# Tuning an antibody Fv against Vairimorpha vacuolar ATP synthase subunit F

The surface covered by this antibody Fv was a mostly helical face of vacuolar ATP synthase subunit F from Vairimorpha. One helix presented hydrophobic side chains among lysines and acidic residues, bordered by a second helix and several loops. All structures, gains, losses and ties described here were computed, not measured.

Target sequence: MDYKTHNSVGILGDEDTINGFMISGIQLDTKNPNLIQVTYNTPEEDLKKMFTKLILRKDLALILVCDFVYEKILEEIKKYDGLIPSIIEIPSKIKCEH

Starting Fv: VH: EVQLVESGGGLVQPGGSLRLSCAASGFTSKIIIDHWVRQAPGKGLEWVASINTFVSLTSYADSVKGRFTISADTSKNTAYLQMNSLRAEDTAVYYCARQVLTESSPSEIDEDRYWGQGTLVTVSS VL: DIQMTQSPSSLSASVGDRVTITCRASQSNIFLEVAWYQQKPGKAPKLLIYSTDNLQSGVPSRFSGSRSGTDFTLTISSLQPEDFATYYCQQEFLGFPGTFGQGTKVELK

The two are predicted to dock like this:
């Protein structure tokens, strides 16, 4: 069995965060994006679906979730019982403008 | 062997209620999405509702929103469609379908879909 | 809010013909995919293609799916007698199925 397992990173976060990690050498999978750009206005329903897709991937060791996303899908993250990929909250520069 | 069995269809008057059940057996996956799809006589397929209990997400077609409720009992491996305020246009064969999400390769998500036999709901005076 | 417009509504073809059916999405999205189904009278739909271009197990290789922008296509490379049926596309967004196209009836010429 020849496959890449648990050696890549997924990101669910804002554009600046994703760009920063890409500059540091994290590669985007163009066929099945491991780096998923969202905004503060992305519907919570879509965030939950994106999370579902990322946790099913065998090639991710980590999923980095920006704080503004993490708080919205906290219950789903708590239900996730897998050891790998690990789910890590990271800070973002997203501001809530109301 | 995996199996889906619908039940609960029948004849009901407009404004009435029915509850459909979709009993599943032989499935072992953790991430499952159950769907109800209907087909009126001589018409095409219409998606009705979906439930994913892993992410606590339900969704409904606009035509049934507020009247139908999808639910699941994971301990019984059964999905339900509660249909209230039924109208003549709800007359259809109702299929349950189960989508099982698994990975097919390290970076891809595979899926299998299973369909029941359908149960007829007739809404008529 | 992504709507799928399926065309044609029907077509006539002969055994051996190449058949193409199109589903057009109302907007572009990288997470939008399509499933394709075959249905014969009195039967439940049968999944042919999922996630736009993945052939379901047990489905003959003459069936294929593809995408160009917002256009999703089911192709039958050489139509067989058992392929006369009605075909439906179904929207998938982030792996969650949604609305169907209106269907395409493929009839013997």
């Amino acid at each position: 069995m020849d496959y890449k397992t648990h050696n890549s990173v997924g990101i669910l976060g804002d554009e600046d965060t994703i760009n920063g990690f890409m500059i540091s050498g994290i590669q985007l999978d163009t066929k099945n994006p491991n780096l998923i750009q969202v905004t503060y206005n992305t519907p919570e329903e879509d965030l939950k679906k994106m999370f579902t897709k990322l946790i099913l991937r065998k090639d991710l060791a980590l999923i980095l979730v920006c704080d503004f996303v993490y708080e919205k899908i906290l219950e789903e993250i708590k239900k996730y019982d897998g050891l790998i990929p690990s789910i890590i909250e990271i800070p973002s520069k997203i501001k809530c403008e109301h | 062997e995996v199996q889906l069995v619908e039940s609960g269809g029948g004849l009901v008057q407009p404004g009435g209620s029915l509850r459909l059940s979709c009993a599943a057996s032989g499935f072992t996956s953790k991430i499952i999405i159950d769907h109800w799809v209907r087909q009126a006589p001589g018409k095409g397929l219409e998606w009705v509702a979906s439930i994913n209990t892993f992410v606590s997400l339900t969704s409904y077609a606009d035509s049934v929103k507020g009247r139908f409720t999808i639910s699941a009992d994971t301990s019984k491996n059964t999905a339900y469609l509660q249909m209230n305020s039924l109208r003549a246009e709800d007359t259809a064969v109702y299929y349950c379908a189960r989508q099982v999400l698994t990975e097919s390769s390290p970076s891809e998500i595979d899926e299998d879909r299973y369909w029941g036999q359908g149960t007829l709901v007739t809404v008529s005076s | 809010d992504i709507q799928m417009t399926q065309s044609p509504s029907s077509l006539s073809a002969s055994v051996g013909d190449r058949v193409t059916i199109t589903c057009r999405a109302s907007q572009s999205n990288i997470f939008l995919e399509v499933a394709w189904y075959q249905q014969k009278p009195g039967k439940a739909p049968k999944l042919l293609i999922y996630s736009t271009d993945n052939l379901q197990s047990g489905v003959p290789s003459r069936f294929s799916g593809s995408r160009s922008g917002t256009d999703f296509t089911l192709t039958i490379s050489s139509l067989q007698p058992e392929d006369f049926a009605t075909y439906y596309c179904q929207q998938e967004f982030l792996g969650f199925p949604g609305t169907f196209g209106q269907g395409t009836k493929v009839e013997l010429k």

Numbering is sequential along each chain. Binder residues carry VH or VL, and all others belong to the target.

## Trial 1: VH E103R, VH S107P

In the starting design, VH E103 lay against target K58, and VH S107 had a backbone hydrogen bond with N32. With both swaps installed, the Fv was predicted to be a superior binder, and they were kept.

VH R103 hydrogen-bonded to the backbone of I55, R57 and I84, while VH P107 only grazed N32. Arginine plausibly suited these carbonyls, which glutamate cannot donate to, though proline may also have helped by stiffening the loop.

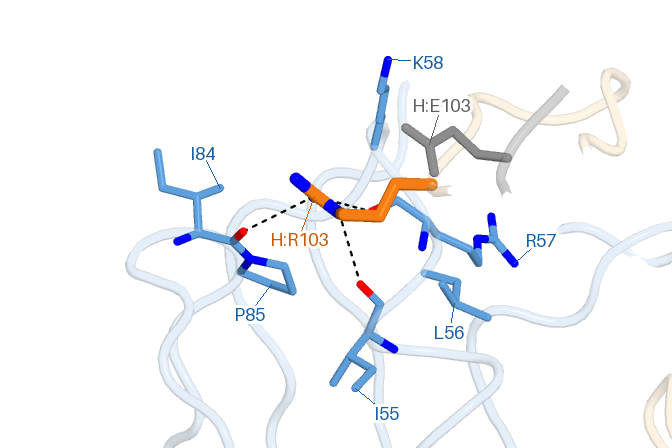
VH E103R, with the old side chain gray, the new one orange, and target residues including I55, R57, K58 and I84 blue. Throughout, dashed lines are the polar contacts of just the one model drawn; only those that persist from model to model count as bonds in the text.

## Trial 2: VH S56N, VL E33D

VH S56 hydrogen-bonded to target K79, while VL E33 had no lasting contact. The swaps left the predicted hold as it was and were dropped.

VH N56 lost that bond, but VH F54 gained a backbone bond with K79, perhaps compensating.

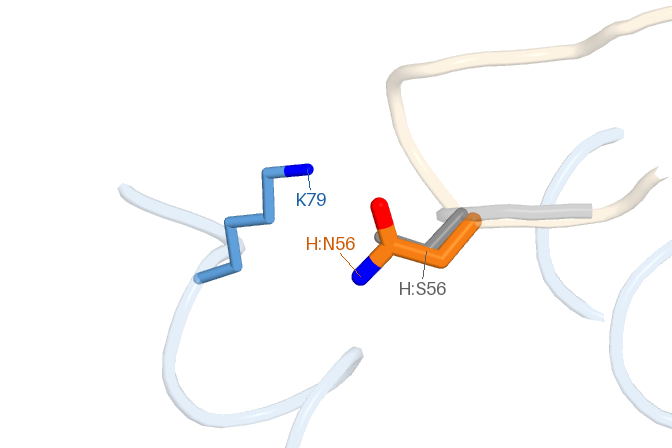
VH S56N beside target K79.

## Trial 3: VH L101G, VH R103E, VL F31W, VL F96L

VH L101 touched target L56, VH R103 bonded to the nearby backbone, VL F31 met M50, and VL F96 met K49 and T52. According to the prediction, the swaps made the Fv far worse at holding the target, and they were discarded.

No reliable bound arrangement emerged. Losing the arginine's bonds was one possible cause among several.

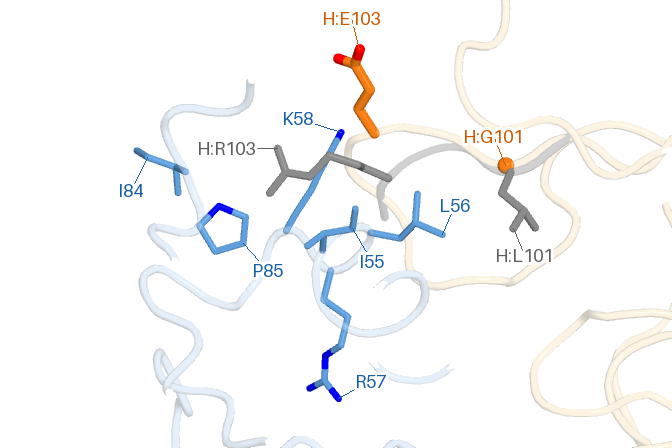
VH R103E and VH L101G laid onto the earlier design's pose, near target I55, L56, K58 and I84.

## Trial 4: VH S29G, VH S56N, VH S104G, VH P106G

VH S29 had no stable contact, VH S56 bonded to target K79, VH S104 paired with the backbone of L56 and K58, and VH P106 rested on N32, R57 and D59. Introducing the swaps raised predicted binding, giving a new best design so far.

VH G106 made backbone-to-backbone bonds with K58 and D59, those of VH position 104 disappeared, and VH P107 settled against N32 and D59. Glycine's flexibility and free amide hydrogen may have improved the loop's fit.

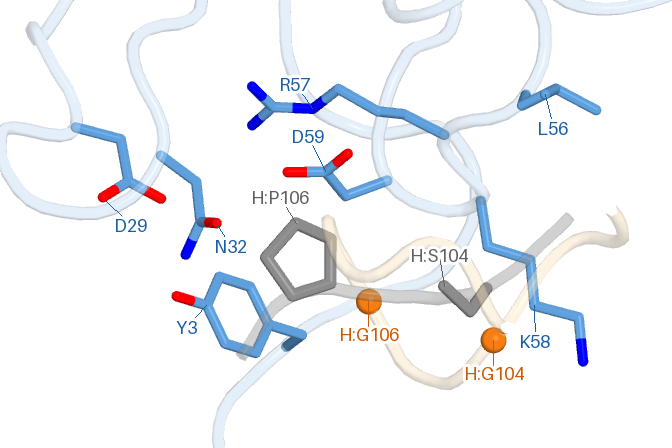
VH P106G and VH S104G near target N32, L56, K58 and D59.

## Trial 5: VH L101V, VL F93W, VL L94W

VH L101 touched target L56, VL F93 touched D46, and VL L94 sat among D46, K49, M50 and K53. Engineered into the best design so far, the swaps loosened modelled binding and were dropped.

VH V101 still reached L56, and VL W93 bonded to D46. VL W94 traded D46 and K53 for I36, suggesting that it was too bulky for the leucine's niche.

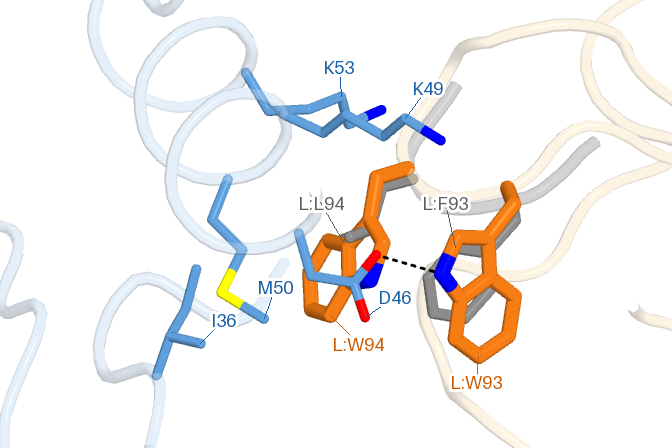
VL L94W and VL F93W with target I36, D46, K49, M50 and K53.

## Trial 6: VH G104S, VH G106P, VH P107S

VH G104 grazed target K58, VH G106 paired with the backbone of K58 and D59, and VH P107 touched Y3, N32 and D59. With these starting residues reinstalled, the Fv was predicted to be a far inferior binder and was set aside.

It could not be placed reliably on the target. Since the Trial 1 design had accommodated VH S104 and VH P106, losing VH P107 probably contributed.

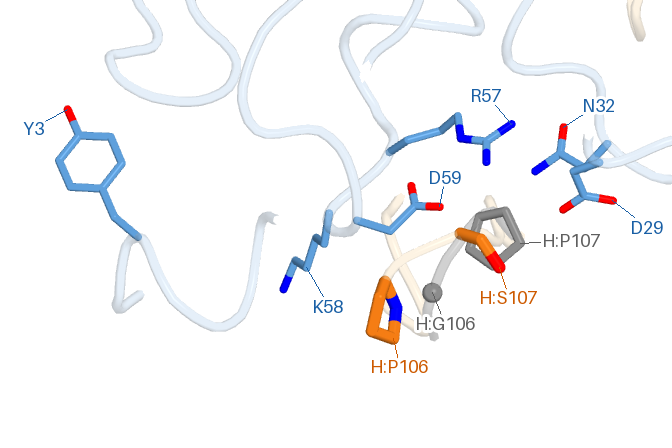
VH P107S and VH G106P near target Y3, N32, K58 and D59.

## Trial 7: VH T53E, VH V55S, VL F96Y

VH T53 had a backbone bond with target K79, VH V55 contacted K48 and E76, and VL F96 touched K49 and T52. The swaps left the computed hold about where it was and were not kept.

VH E53 made no lasting contact, VH S55 retained only E76, and VL Y96 only K49. The lost contacts were apparently dispensable in this combination.

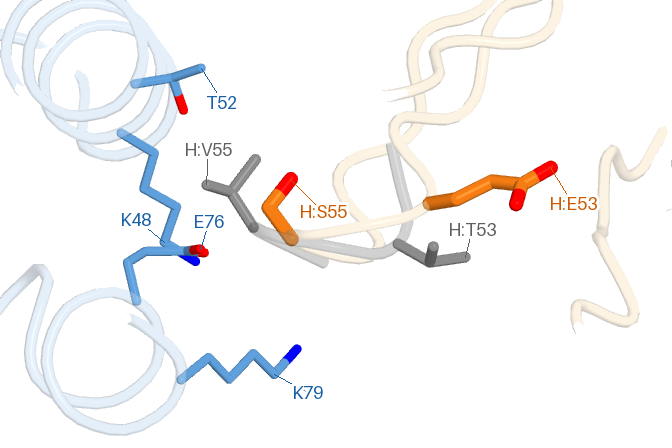
VH V55S and VH T53E with target K48, T52, E76 and K79.

## Trial 8: VH I31L, VH L101S

Both old residues touched target L56, and VH I31 also met T52. According to the prediction, the swaps made the Fv no better or worse at holding the target, so neither stayed.

VH L31 preserved its contacts, while VH S101 hardly reached L56. A large hydrophobic side chain at VH 101 therefore seemed nonessential.

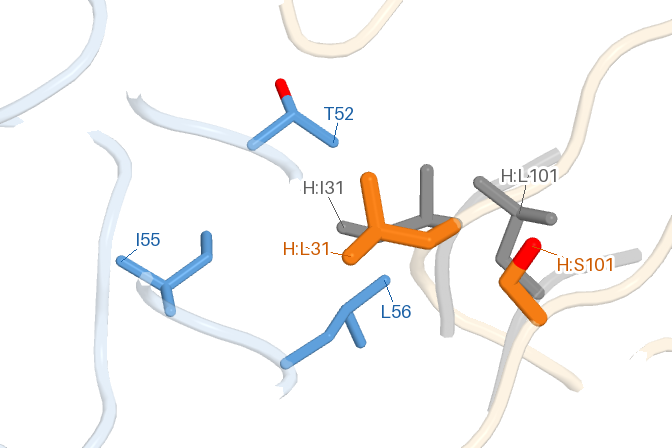
VH I31L and VH L101S with target T52, I55 and L56.

## Trial 9: VH L57Y, VH R103K, VL F93H

VH L57 touched target E45 and K49, VH R103 bonded to the backbone of I55 and I84, and VL F93 met D46. Introducing the swaps left predicted binding intact, and the best design so far stood.

VH Y57 kept K49, and VL H93 made only glancing contacts. VH K103 retained the I84 bond and lay along L56 and K58, so another long, positive donor could apparently serve.

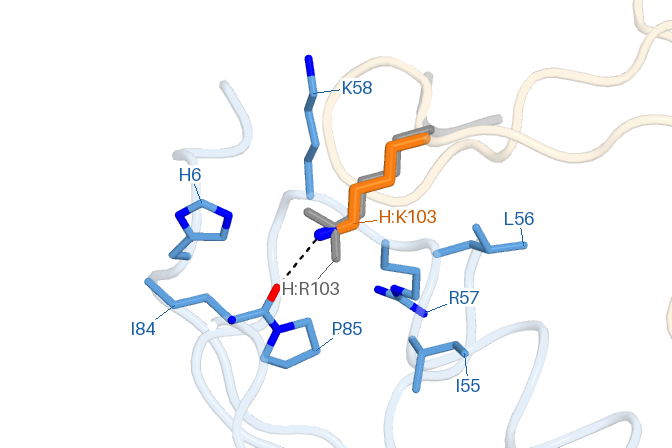
VH R103K with target I55, L56, K58 and I84.

## Trial 10: VH I31V, VH F54Y, VL F96L

VH I31 touched target T52 and L56, VH F54 contacted I55, K79 and Y80, and VL F96 met K49 and T52. Engineered into the best design so far, the swaps greatly loosened predicted binding and were discarded.

VH V31 kept its contacts, VH Y54 kept only I55, and VL L96 only K49. These modest losses did not explain so large a drop.

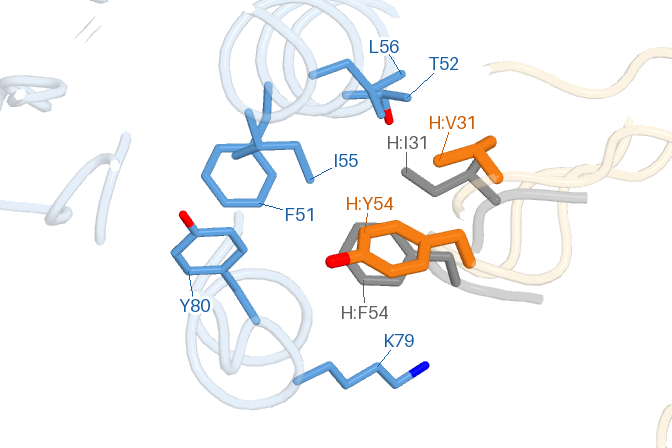
VH F54Y and VH I31V with target T52, I55, L56, K79 and Y80.

## Trial 11: VH L101Q, VH T102S, VL F31I, VL L94Y

VH L101 rested on target L56, which VH T102 grazed. VL F31 covered I36 and M50, and VL L94 sat among D46, K49, M50 and K53. With the swaps installed, the Fv was modelled as an inferior binder and was dropped.

VL I31 lost steady contact, VL Y94 traded D46 for I36, and both new VH residues only skimmed the target. Reduced cover of the hydrophobic patch around M50 may have contributed.

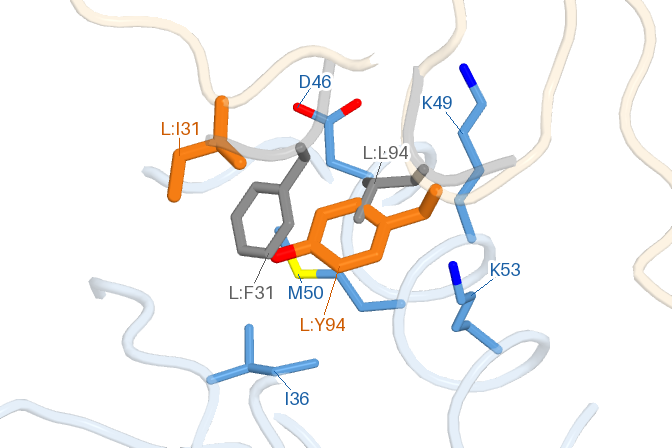
VL L94Y and VL F31I with target I36, D46, K49, M50 and K53.

## Trial 12: VH N52G, VH F54I, VH G106P, VL F93Y

VH N52 grazed target T52, VH F54 contacted I55, K79 and Y80, VH G106 bonded to K58 and D59, and VL F93 touched D46. The swaps left the predicted hold essentially unchanged and were not adopted.

VH I54 shifted toward E76, VH P106 lost the backbone pairing, and several L56 contacts vanished. A new hydrogen bond from VL Y93 to D46 may have offset the losses.

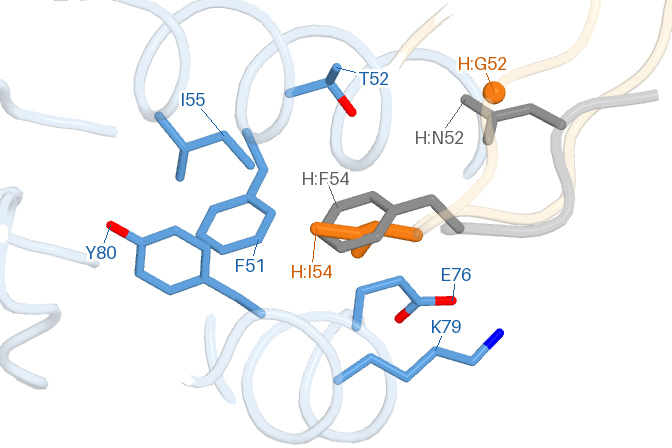
VH F54I and VH N52G with target T52, I55, E76, K79 and Y80.

## Trial 13: VH F54N, VH G106A, VL L94Y

VH F54 lay on target I55 and Y80, VH G106 paired with K58 and D59, and VL L94 filled its niche beside M50. According to the prediction, the swaps made the Fv much worse at holding the target, and they were rejected.

There was no trustworthy complex to inspect. Disturbing three contact regions together may have been too much.

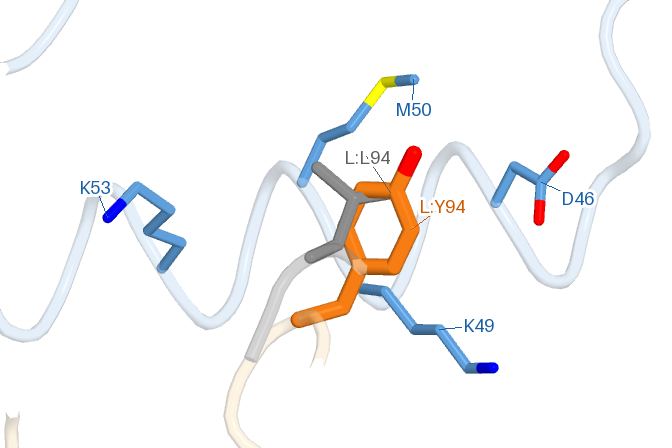
VL L94Y with target D46, K49, M50 and K53.

## Trial 14: VH L101K, VL F31N

VH L101 touched target L56, and VL F31 covered I36 and M50. Introducing the swaps lowered predicted binding, so neither was kept.

VH K101 still reached L56, but VL N31 only brushed M50. Lost aromatic packing was a likely cause, although added positive charge near a lysine-rich surface could also have hurt.

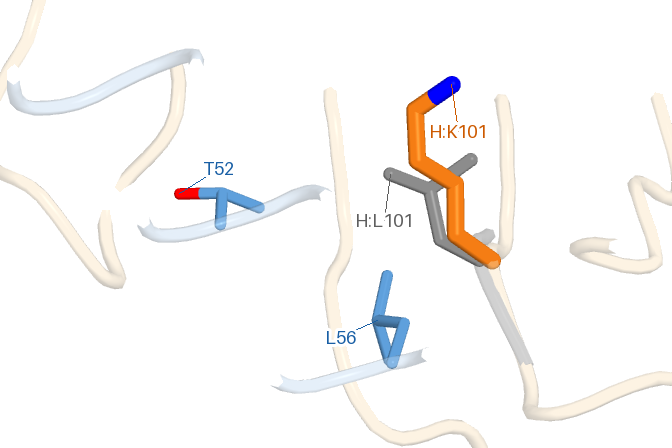
VH L101K with target T52 and L56.

## Trial 15: VH V55H, VL F93K, VL F96A

VH V55 contacted target K48 and E76, VL F93 met D46, and VL F96 touched K49 and T52. Engineered into the best design so far, the swaps sharply loosened computed binding and were discarded.

VH H55 bonded to E76 but lost K48, VL K93 formed no salt bridge with D46, and VL A96 lost contact. VH L57 also left K49, so uncovering that lysine's hydrocarbon stem was plausibly costly.

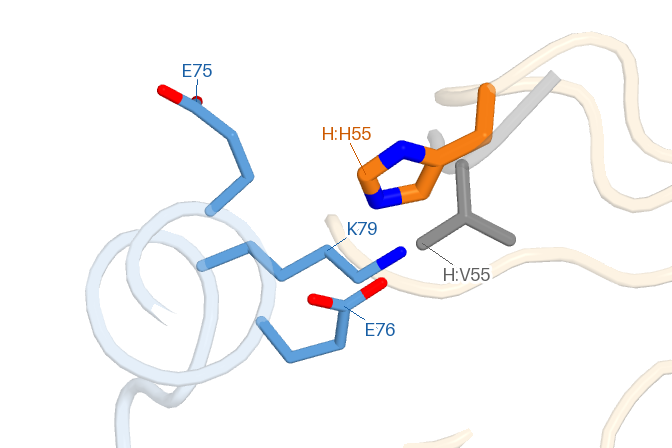
VH V55H near target E75, E76 and K79, with the old binder laid onto the new pose.

## Trial 16: VH N52A, VL F31W, VL F93Y

VH N52 grazed target T52, VL F31 covered I36 and M50, and VL F93 touched D46. With the swaps installed, the Fv was predicted to be a superior binder and became the best design so far.

VH A52 had no lasting contact, VL W31 spanned P33, I36 and K53, and VL Y93 hydrogen-bonded to D46. The broader ring and added hydroxyl offered plausible explanations, though neither was tested alone.

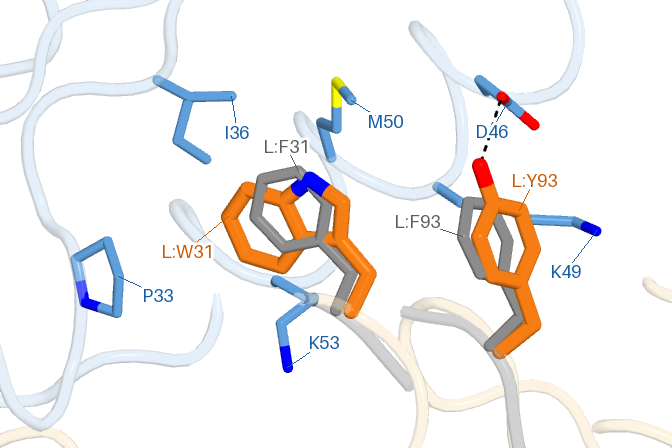
VL F31W and VL F93Y with target P33, I36, D46, M50 and K53.

## Trial 17: VH K30D, VH E111D, VL P97A

None of the old residues consistently touched the target at this stage. The swaps left the predicted hold tighter and were kept.

VH D30 brushed L56, and VH R103 gained packing against K58. The contacts did little to explain the gain, though an acid replacing lysine may have suited the target's many nearby positive charges.

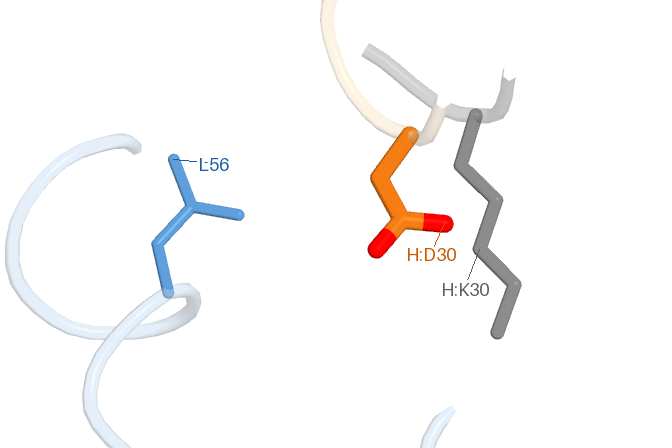
VH K30D beside target L56.

## Trial 18: VH F54L, VH P107L

VH F54 contacted target I55 and K79, and VH P107 rested on N32 and D59. According to the prediction, the swaps made the Fv worse at holding the target, and they were dropped.

VH L54 lost I55, VH L107 lost N32, and VH R103 lost its I55 bond. New bonds from VH N56 to K48, E76 and K79 apparently could not compensate.

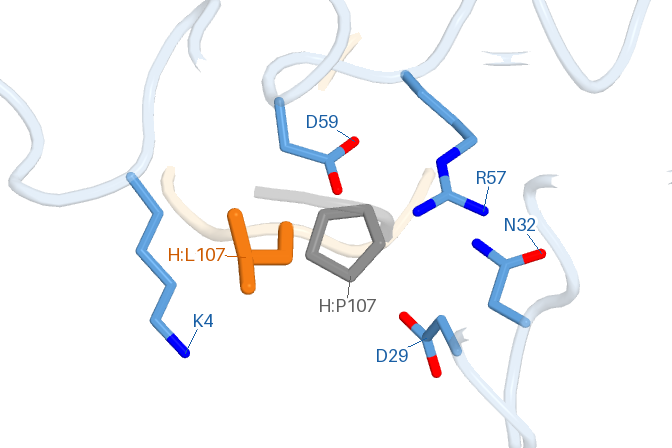
VH P107L with target N32, R57 and D59.

## What this target wants from a binder

The best design overall came from Trial 17 and was predicted to bind far better than the start.

Final Fv: VH: EVQLVESGGGLVQPGGSLRLSCAASGFTGDIIIDHWVRQAPGKGLEWVASIATFVNLTSYADSVKGRFTISADTSKNTAYLQMNSLRAEDTAVYYCARQVLTRGSGPEIDDDRYWGQGTLVTVSS VL: DIQMTQSPSSLSASVGDRVTITCRASQSNIWLEVAWYQQKPGKAPKLLIYSTDNLQSGVPSRFSGSRSGTDFTLTISSLQPEDFATYYCQQEYLGFAGTFGQGTKVELK

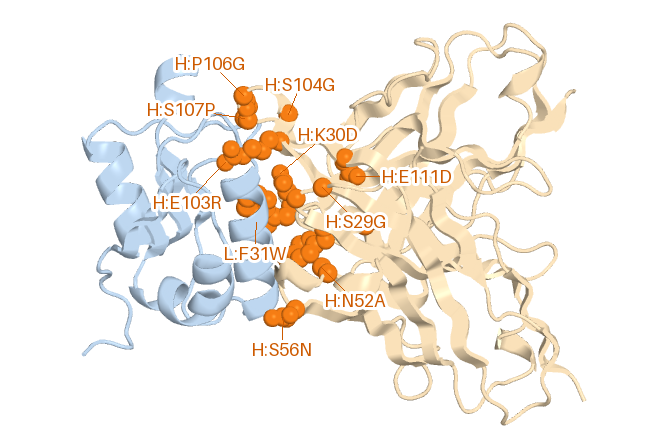
The final complex, with the target pale blue, the binder pale orange, and side chains that differ from the start as orange spheres.

In CDR-H3, the predictions favored hydrogen bonds to the target's backbone: a long, positive donor at VH 103 reaching I84, and glycine at VH 106 pairing with K58 and D59, followed by proline at VH 107. Proline at VH 106 was tolerated in some combinations.

Along the main helix, they favored hydrophobic cover: VH I31 on T52 and L56, VH F54 on I55, VL W31 over I36 and M50, VL L94 beside M50, and an aromatic ring at VL 96 on K49. VL Y93 added a hydrogen bond to D46. Leucine remained the choice at VH 101, although serine there, like isoleucine at VH 54, appeared in a neutral set.

The predictions disfavored sets that put glutamate at VH 103, replaced VH P107, placed a large aromatic at VL 94, or removed the ring from VL 31 or VL 96. Because every trial combined swaps, these preferences remain inferences for any single position.